Design log for a minibinder against a DUF4143 domain-containing protein

The target was a DUF4143 domain-containing protein from Bacteria, possibly one domain of it: MVDQVIRILGARNEECFFWSTHAGAELDLLVIRGDHRIGFEIKRTTSPAITPSMRISLSDLNLKSIDVIHAGDKTFQLSEKIRAVALPNLLTDLKKLPKF
The starting minibinder, 94 residues long, was: SRTTLNETIGGLPGEVVIDPEEGVIFTFDIKTDDAALKRRIRRLVRRLRRDPIVDRVDVEGDRLIIRLKKTSSEEEAFRNLSRIARLVNRVLNQ

Folding the sequences together gives this model.
């Protein structure tokens, strides 16, 4: 799954990270391109929700956004910077990274 | 606070620590029996030691440790992190 996200984004291996803290917050995929930092979470649920790890990563990494890839069938905003992206819509709703 | 990122570049597992006191530090596991990869790692070490944003490069057993020069802003630190990660990938995949 993470590999599919990376391919659609056009991200290079050196731009992709797993993020964690000593306190146990995690982010499945962090993409860093220049000044842009974007998070991705993969959830098997059909009803994604904002988690403490998402809030912590947004703040600690100053993320532009987080996409939560989920098993449901709709893409929608969970908050200003957190979007739920339906797995069936991944190719449509997930865009290649800007060049700068 | 101290932040840890994990990545794999050129088949080498790596950890990047972003520490307010110590700055940005890459640590790669360079254990390999691939002679071509060993040559690329030696070339990488030489290239990194000449880079203006790298403070020092240590090879300790099976670990490659890359310490970046401290920066005055978090944005600069992330830009420098990105640039070094790209260099590592480029050299290891040649």
């Amino acid at each position: 799954m993470v590999d599919q996200v990376i391919r659609i984004l056009g991200a290079r291996n050196e731009e992709c990270f797993f993020w964690s803290t000593h306190a146990g917050a995690e982010l499945d995929l962090l993409v860093i391109r220049g000044d842009h930092r974007i998070g991705f979470e993969i959830k098997r649920t059909t009803s994604p929700a904002i988690t403490p790890s998402m809030r912590i990563s947004l703040s600690d990494l100053n993320l532009k956004s987080i996409d939560v890839i989920h098993a449901g069938d709709k893409t929608f905003q969970l908050s200003e910077k957190i979007r739920a992206v339906a797995l069936p819509n991944l190719l449509t709703d997930l865009k290649k990274l800007p060049k700068f | 606070s101290r932040t840890t990122l994990n990545e794999t570049i050129g088949g080498l597992p790596g950890e990047v620590v972003i520490d307010p006191e110590e700055g940005v530090i890459f640590t790669f596991d360079i254990k390999t029996d691939d002679a071509a990869l060993k040559r690329r790692i030696r070339r990488l070490v030489r290239r990194l030691r000449r880079d203006p944003i790298v403070d020092r490069v240590d090879v300790e057993g099976d670990r490659l440790i890359i310490r970046l020069k401290k920066t005055s802003s978090e944005e600069e630190a992330f830009r420098n992190l990105s640039r070094i990660a790209r260099l590592v990938n480029r050299v290891l995949n040649q």
Every structure and every outcome described here was computed by a model; none was measured in an experiment.

The first design carried the mutation threonine 3 to isoleucine, in the binder's first strand. With it made, binding to the target was predicted to be far better, and the design became the parent. Thr3 had rested against the target's Trp19; Ile3 sat against the target's Leu61 instead. The likely reason is that a larger, greasy side chain suits a leucine better than a small polar one. Elsewhere, the binder's Glu74 gained a salt bridge with the target's Arg37.

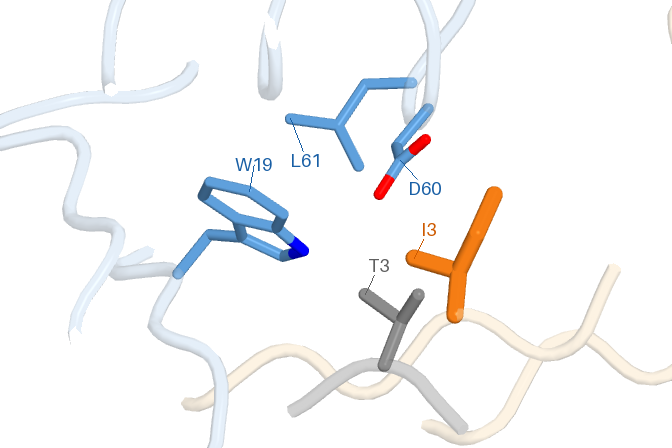
Close-up of threonine 3 to isoleucine, with the old side chain in gray, the new one in orange, and the target's Trp19, Asp60 and Leu61 in blue. Throughout, dashed lines are the polar contacts of just the one model drawn; the description keeps to bonds found in a majority of the models.

The next design combined isoleucine 9 to phenylalanine, in the first strand, with arginine 83 to glycine, in the binder's second helix. Carrying both, the binder was expected to lose a great deal of affinity, so the parent stayed. Phe9 kept Ile9's contact with the target's Glu14 and added Phe17, but Gly83 no longer reached the target's Phe100, which Arg83 had covered. The binder's Thr8 also lost its backbone hydrogen bond to the target's Asn13. Glycine has no side chain to make contact with, which may be part of the cause, but the two mutations cannot be separated here.

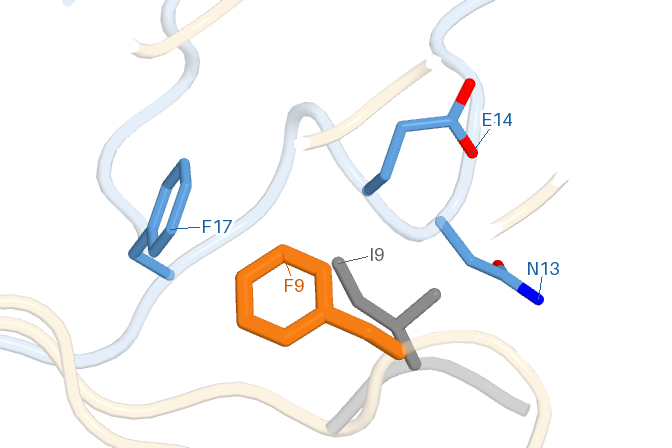
Close-up of isoleucine 9 to phenylalanine, with the target's Asn13, Glu14 and Phe17.

Arginine 83 to glutamine was then made alone on the parent. Once the binder took on this mutation, its engagement with the target was predicted to be impaired, plainly rather than drastically, and the parent was kept. Arg83 had lain along the target's Phe100; Gln83 made only slight contact with it, and the neighboring Ser82 lost its own contact there. The shorter side chain probably covered less of the phenylalanine ring.

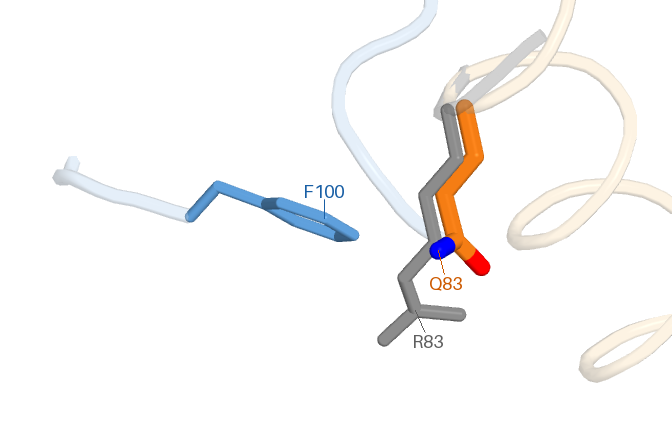
Close-up of arginine 83 to glutamine, with the target's Phe100.

The following design paired alanine 85 to glutamine with asparagine 89 to glutamate, both in the second helix. Binding to the target was predicted to be far poorer, and the parent was unchanged. Ala85 had touched the target's Glu14, and Asn89 had both touched it and hydrogen-bonded to it. The model could not place the new design reliably, so its contacts cannot be read. A second acid near Glu14 would be expected to repel it, though the pair leaves open which mutation did the harm.

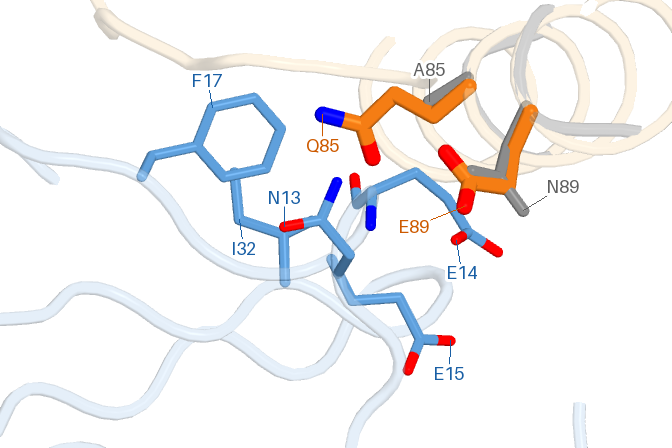
Close-up of alanine 85 to glutamine and asparagine 89 to glutamate, laid onto the earlier design's pose, with target residues including Asn13, Glu14 and Phe17.

Glutamate 75 to arginine, also in the second helix, came next. Should the binder carry it, its affinity for the target was expected to fall, by a plain margin, and the parent remained. Glu75 had sat beside the target's Asp35, an unfavorable pairing of like charges, while forming a salt bridge with the target's Arg37. Arg75 reversed this, bridging to Asp35 and giving up Arg37. Asp35 already had a partner in the binder's Arg79, so the new bridge may have added less than the old one had supplied.

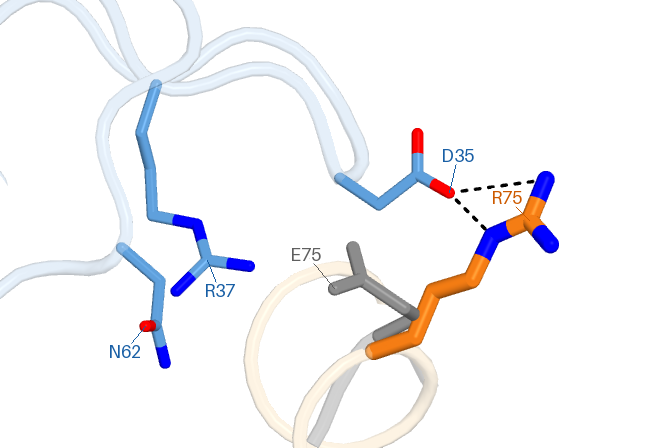
Close-up of glutamate 75 to arginine, with the target's Asp35, Arg37 and Asn62.

Asparagine 89 to histidine was tested by itself. With this mutation, the binder's engagement with the target was predicted to be severely impaired, and the parent held its place. His89 still lay against the target's Glu14, but the hydrogen bond Asn89 had made to that residue was gone. Losing this polar link is the likeliest explanation the contacts offer.

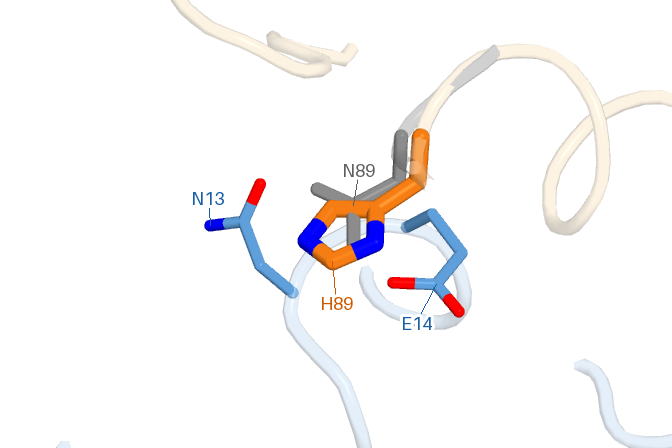
Close-up of asparagine 89 to histidine, with the target's Asn13 and Glu14.

The next design carried glutamate 75 to tryptophan. Binding to the target was predicted to be far poorer with it, and the parent was retained. Trp75 made a hydrogen bond to the target's Asp35 and stayed in contact with it, but the salt bridge from Glu75 to the target's Arg37 disappeared. The binder's Arg79 also lost its salt bridge with Asp35, and Ser82 and Arg83 came away from the target's Phe100. A bulky, uncharged ring was probably a poor replacement for an acid in this charged patch.

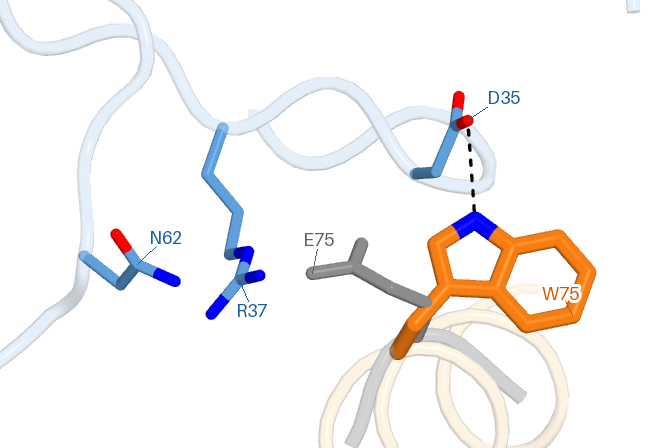
Close-up of glutamate 75 to tryptophan, with the target's Asp35, Arg37 and Asn62.

Phenylalanine 78 to histidine changed another residue of the second helix. If the binder carried it, its affinity for the target was expected to fall sharply, so the parent stood. Phe78 had rested against the target's Ile32 and Arg37. No trustworthy placement came out for the histidine version, so its contacts are unknown. Histidine is smaller and more polar, and probably a weaker match for Ile32.

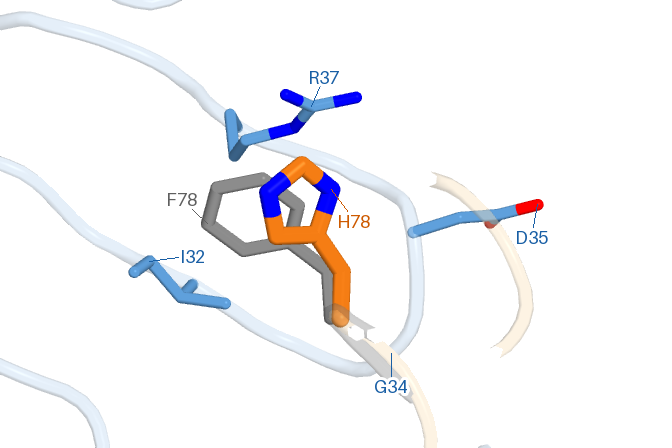
Close-up of phenylalanine 78 to histidine, laid onto the earlier design's pose, with the target's Ile32, Gly34, Asp35 and Arg37.

Glutamate 7 to arginine returned to the first strand. The binder's engagement with the target was predicted to be badly impaired by it, and the parent carried on. Glu7 had simply lain against the target's Phe17. Arg7 kept that contact, touched Asn13 and Cys16 as well, and hydrogen-bonded to both. These local gains do not explain the result. The only recorded losses were on the second helix, where Arg79, Ser82 and Arg83 all left the target's Phe100.

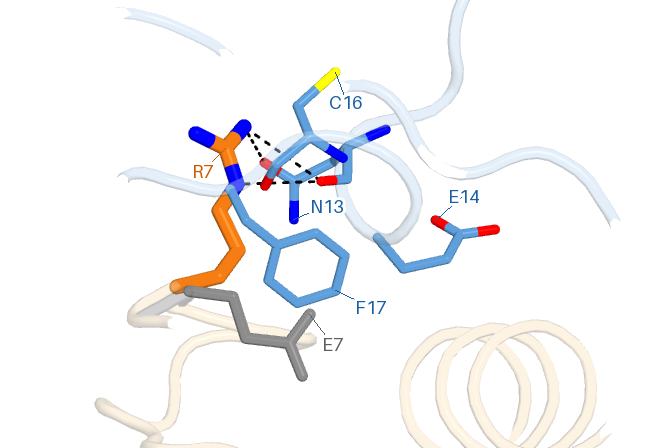
Close-up of glutamate 7 to arginine, with the target's Asn13, Glu14, Cys16 and Phe17.

Asparagine 6 to leucine was the next mutation, one position earlier in the strand. Binding to the target was predicted to be much poorer, and the parent was kept. Asn6 had paired backbone to backbone with the target's Phe18; Leu6 paired with Cys16 instead, and the whole binder shifted. Ile3 lost Leu61, and Leu5 lost Trp19 and Leu30. That disrupted greasy contact probably outweighed what Leu6 itself gained against Cys16 and Phe17.

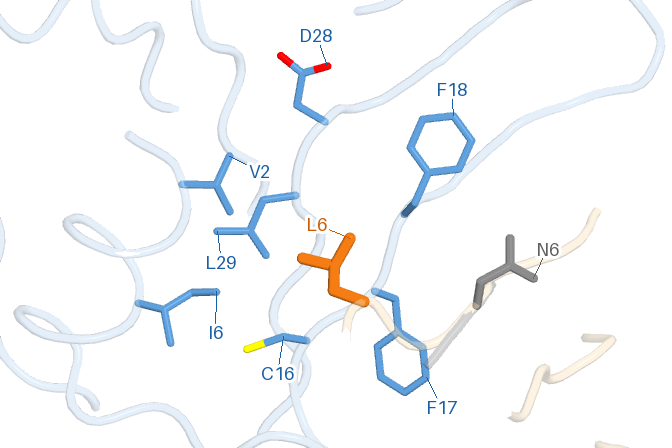
Close-up of asparagine 6 to leucine, with the old binder laid onto the new pose and target residues including Cys16, Phe17 and Phe18.

Leucine 5 to glutamate followed, again in the first strand. Should the binder carry it, its affinity for the target was expected to drop steeply, and the parent did not change. Leu5 had nestled among the target's Phe17, Trp19 and Leu30. Glu5 made only marginal contact with Phe17 and Phe18, the binder shifted, and Asn6 lost its backbone pairing with Phe18. A charged side chain is likely to be unwelcome among such greasy neighbors.

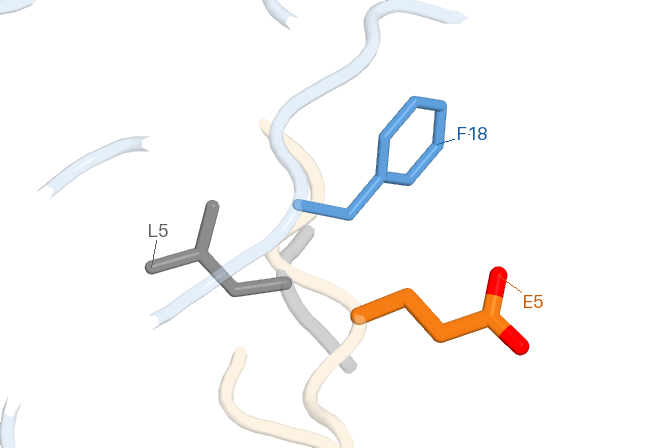
Close-up of leucine 5 to glutamate, with the old binder laid onto the new pose and the target's Phe18.

Glutamate 7 to leucine revisited the position tried earlier as arginine. With this mutation, the binder's engagement with the target was predicted to be enhanced, by a plain margin, and the design became the new parent. Leu7 rested on the target's Phe17, as Glu7 had, and the binder's Val16 joined it there. The gain came despite the loss of Arg79's salt bridge with the target's Asp35. A greasy side chain probably suits Phe17 better than an acid does.

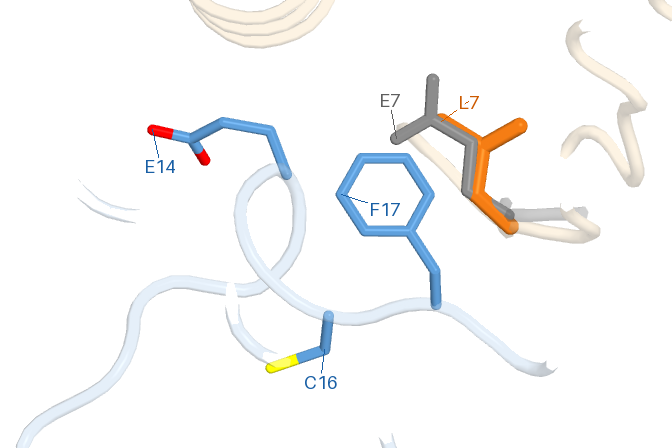
Close-up of glutamate 7 to leucine, with the target's Glu14, Cys16 and Phe17.

On this parent, leucine 5 to tyrosine was combined with leucine 7 to asparagine. Binding to the target was predicted to be far poorer, and the parent stayed in place. Tyr5 kept Phe17 but exchanged Trp19 and Leu30 for Glu14 and Cys16, while Asn7 left Phe17 for Asn13. The binder shifted, and Asn6 lost its backbone bond with Phe18. Both changes put more polar groups where leucines had been, which may have hurt, but their shares cannot be told apart.

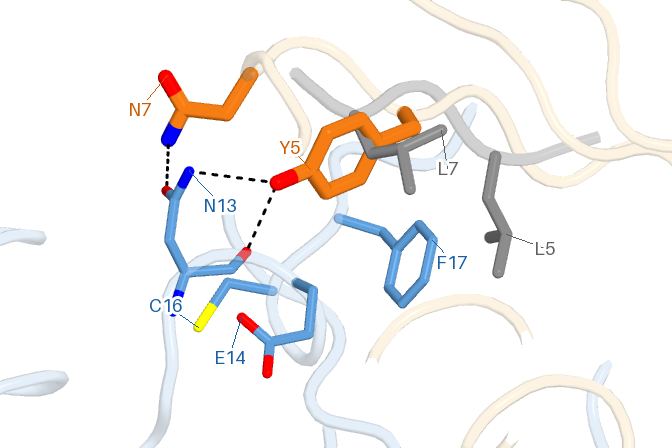
Close-up of leucine 5 to tyrosine and leucine 7 to asparagine, with the old binder laid onto the new pose and the target's Asn13, Glu14, Cys16 and Phe17.

The next design paired leucine 7 to threonine with isoleucine 9 to leucine. Carrying both, the binder was expected to gain affinity for the target, by a plain margin, and it took over as the parent. Thr7 stayed against the target's Phe17, and its side chain added a hydrogen bond to the backbone of Cys16. Leu9 touched Glu14, as Ile9 had. Arg79 regained its salt bridge with Asp35. The new hydrogen bond may have helped, but the mutations were not tested separately.

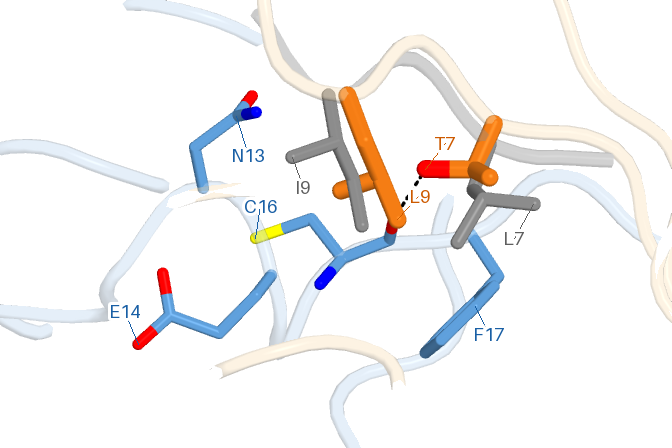
Close-up of leucine 7 to threonine and isoleucine 9 to leucine, with the target's Asn13, Glu14, Cys16 and Phe17.

Leucine 5 to valine was a small trim in the first strand. Once it was made, the binder's engagement with the target was predicted to be heavily impaired, and the parent was kept. Val5 still touched Phe17, Trp19 and Leu30, just as Leu5 had, but Glu75 lost its salt bridge with Arg37 and Asn6 lost its side-chain contact with Phe18. Valine is smaller, so it probably filled the greasy site less well.

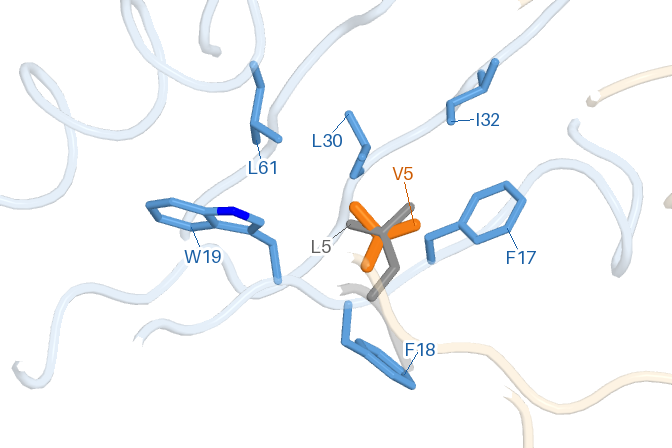
Close-up of leucine 5 to valine, with target residues including Phe17, Trp19 and Leu30.

Asparagine 6 to leucine was tried again, now on the parent with Thr7 and Leu9. Binding to the target was predicted to be comparable, and the parent was left as it was. Leu6 kept both the backbone pairing with Phe18 and the contact with its side chain, and no shift was seen. With those contacts retained, an even result is unsurprising.

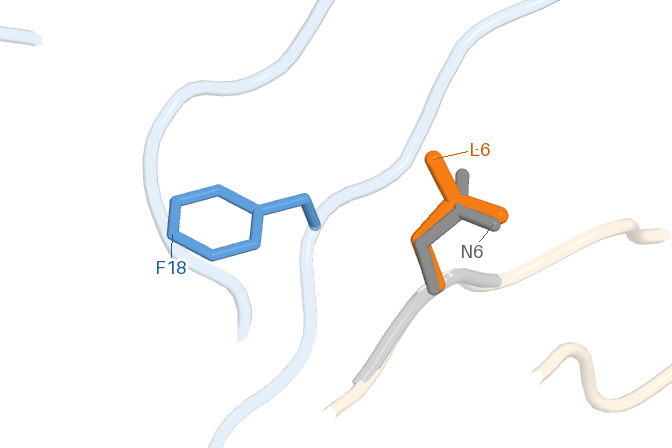
Close-up of asparagine 6 to leucine, with the target's Phe18.

The best design overall was therefore the parent with Ile3, Thr7 and Leu9, predicted to bind far better than the starting binder: SRITLNTTLGGLPGEVVIDPEEGVIFTFDIKTDDAALKRRIRRLVRRLRRDPIVDRVDVEGDRLIIRLKKTSSEEEAFRNLSRIARLVNRVLNQ

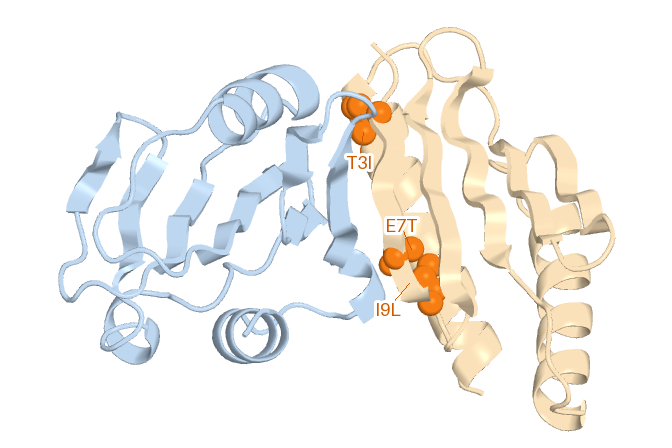
The whole final complex, with the target in pale blue, the binder in pale orange, and the side chains that differ from the start as orange spheres.

Taken together, the predictions favor a binder whose first strand pairs with the target's edge around Phe18 and whose second helix covers the charged and greasy patches beside it. Position 5 wants leucine, set among Phe17, Trp19 and Leu30: glutamate and even valine were predicted to be far worse, as was tyrosine when paired with a change at 7. Position 3 favors isoleucine over threonine, near Leu61. Position 7, against Phe17, favors leucine over glutamate; threonine did better still, though only together with Leu9, and arginine is best avoided. Position 6 matters mainly for its backbone bond, and leucine there was harmless only when the pose held.

On the helix, position 75 favors an acid that can reach Arg37, despite Asp35 close by. Position 78 favors phenylalanine over histidine, position 83 favors arginine over glutamine beside Phe100, and position 89 favors asparagine, hydrogen-bonded to Glu14, over histidine. What to avoid, on these predictions, is charge in the greasy pocket around position 5, lost cover over Phe100, and any change that shifts the strand out of its pairing.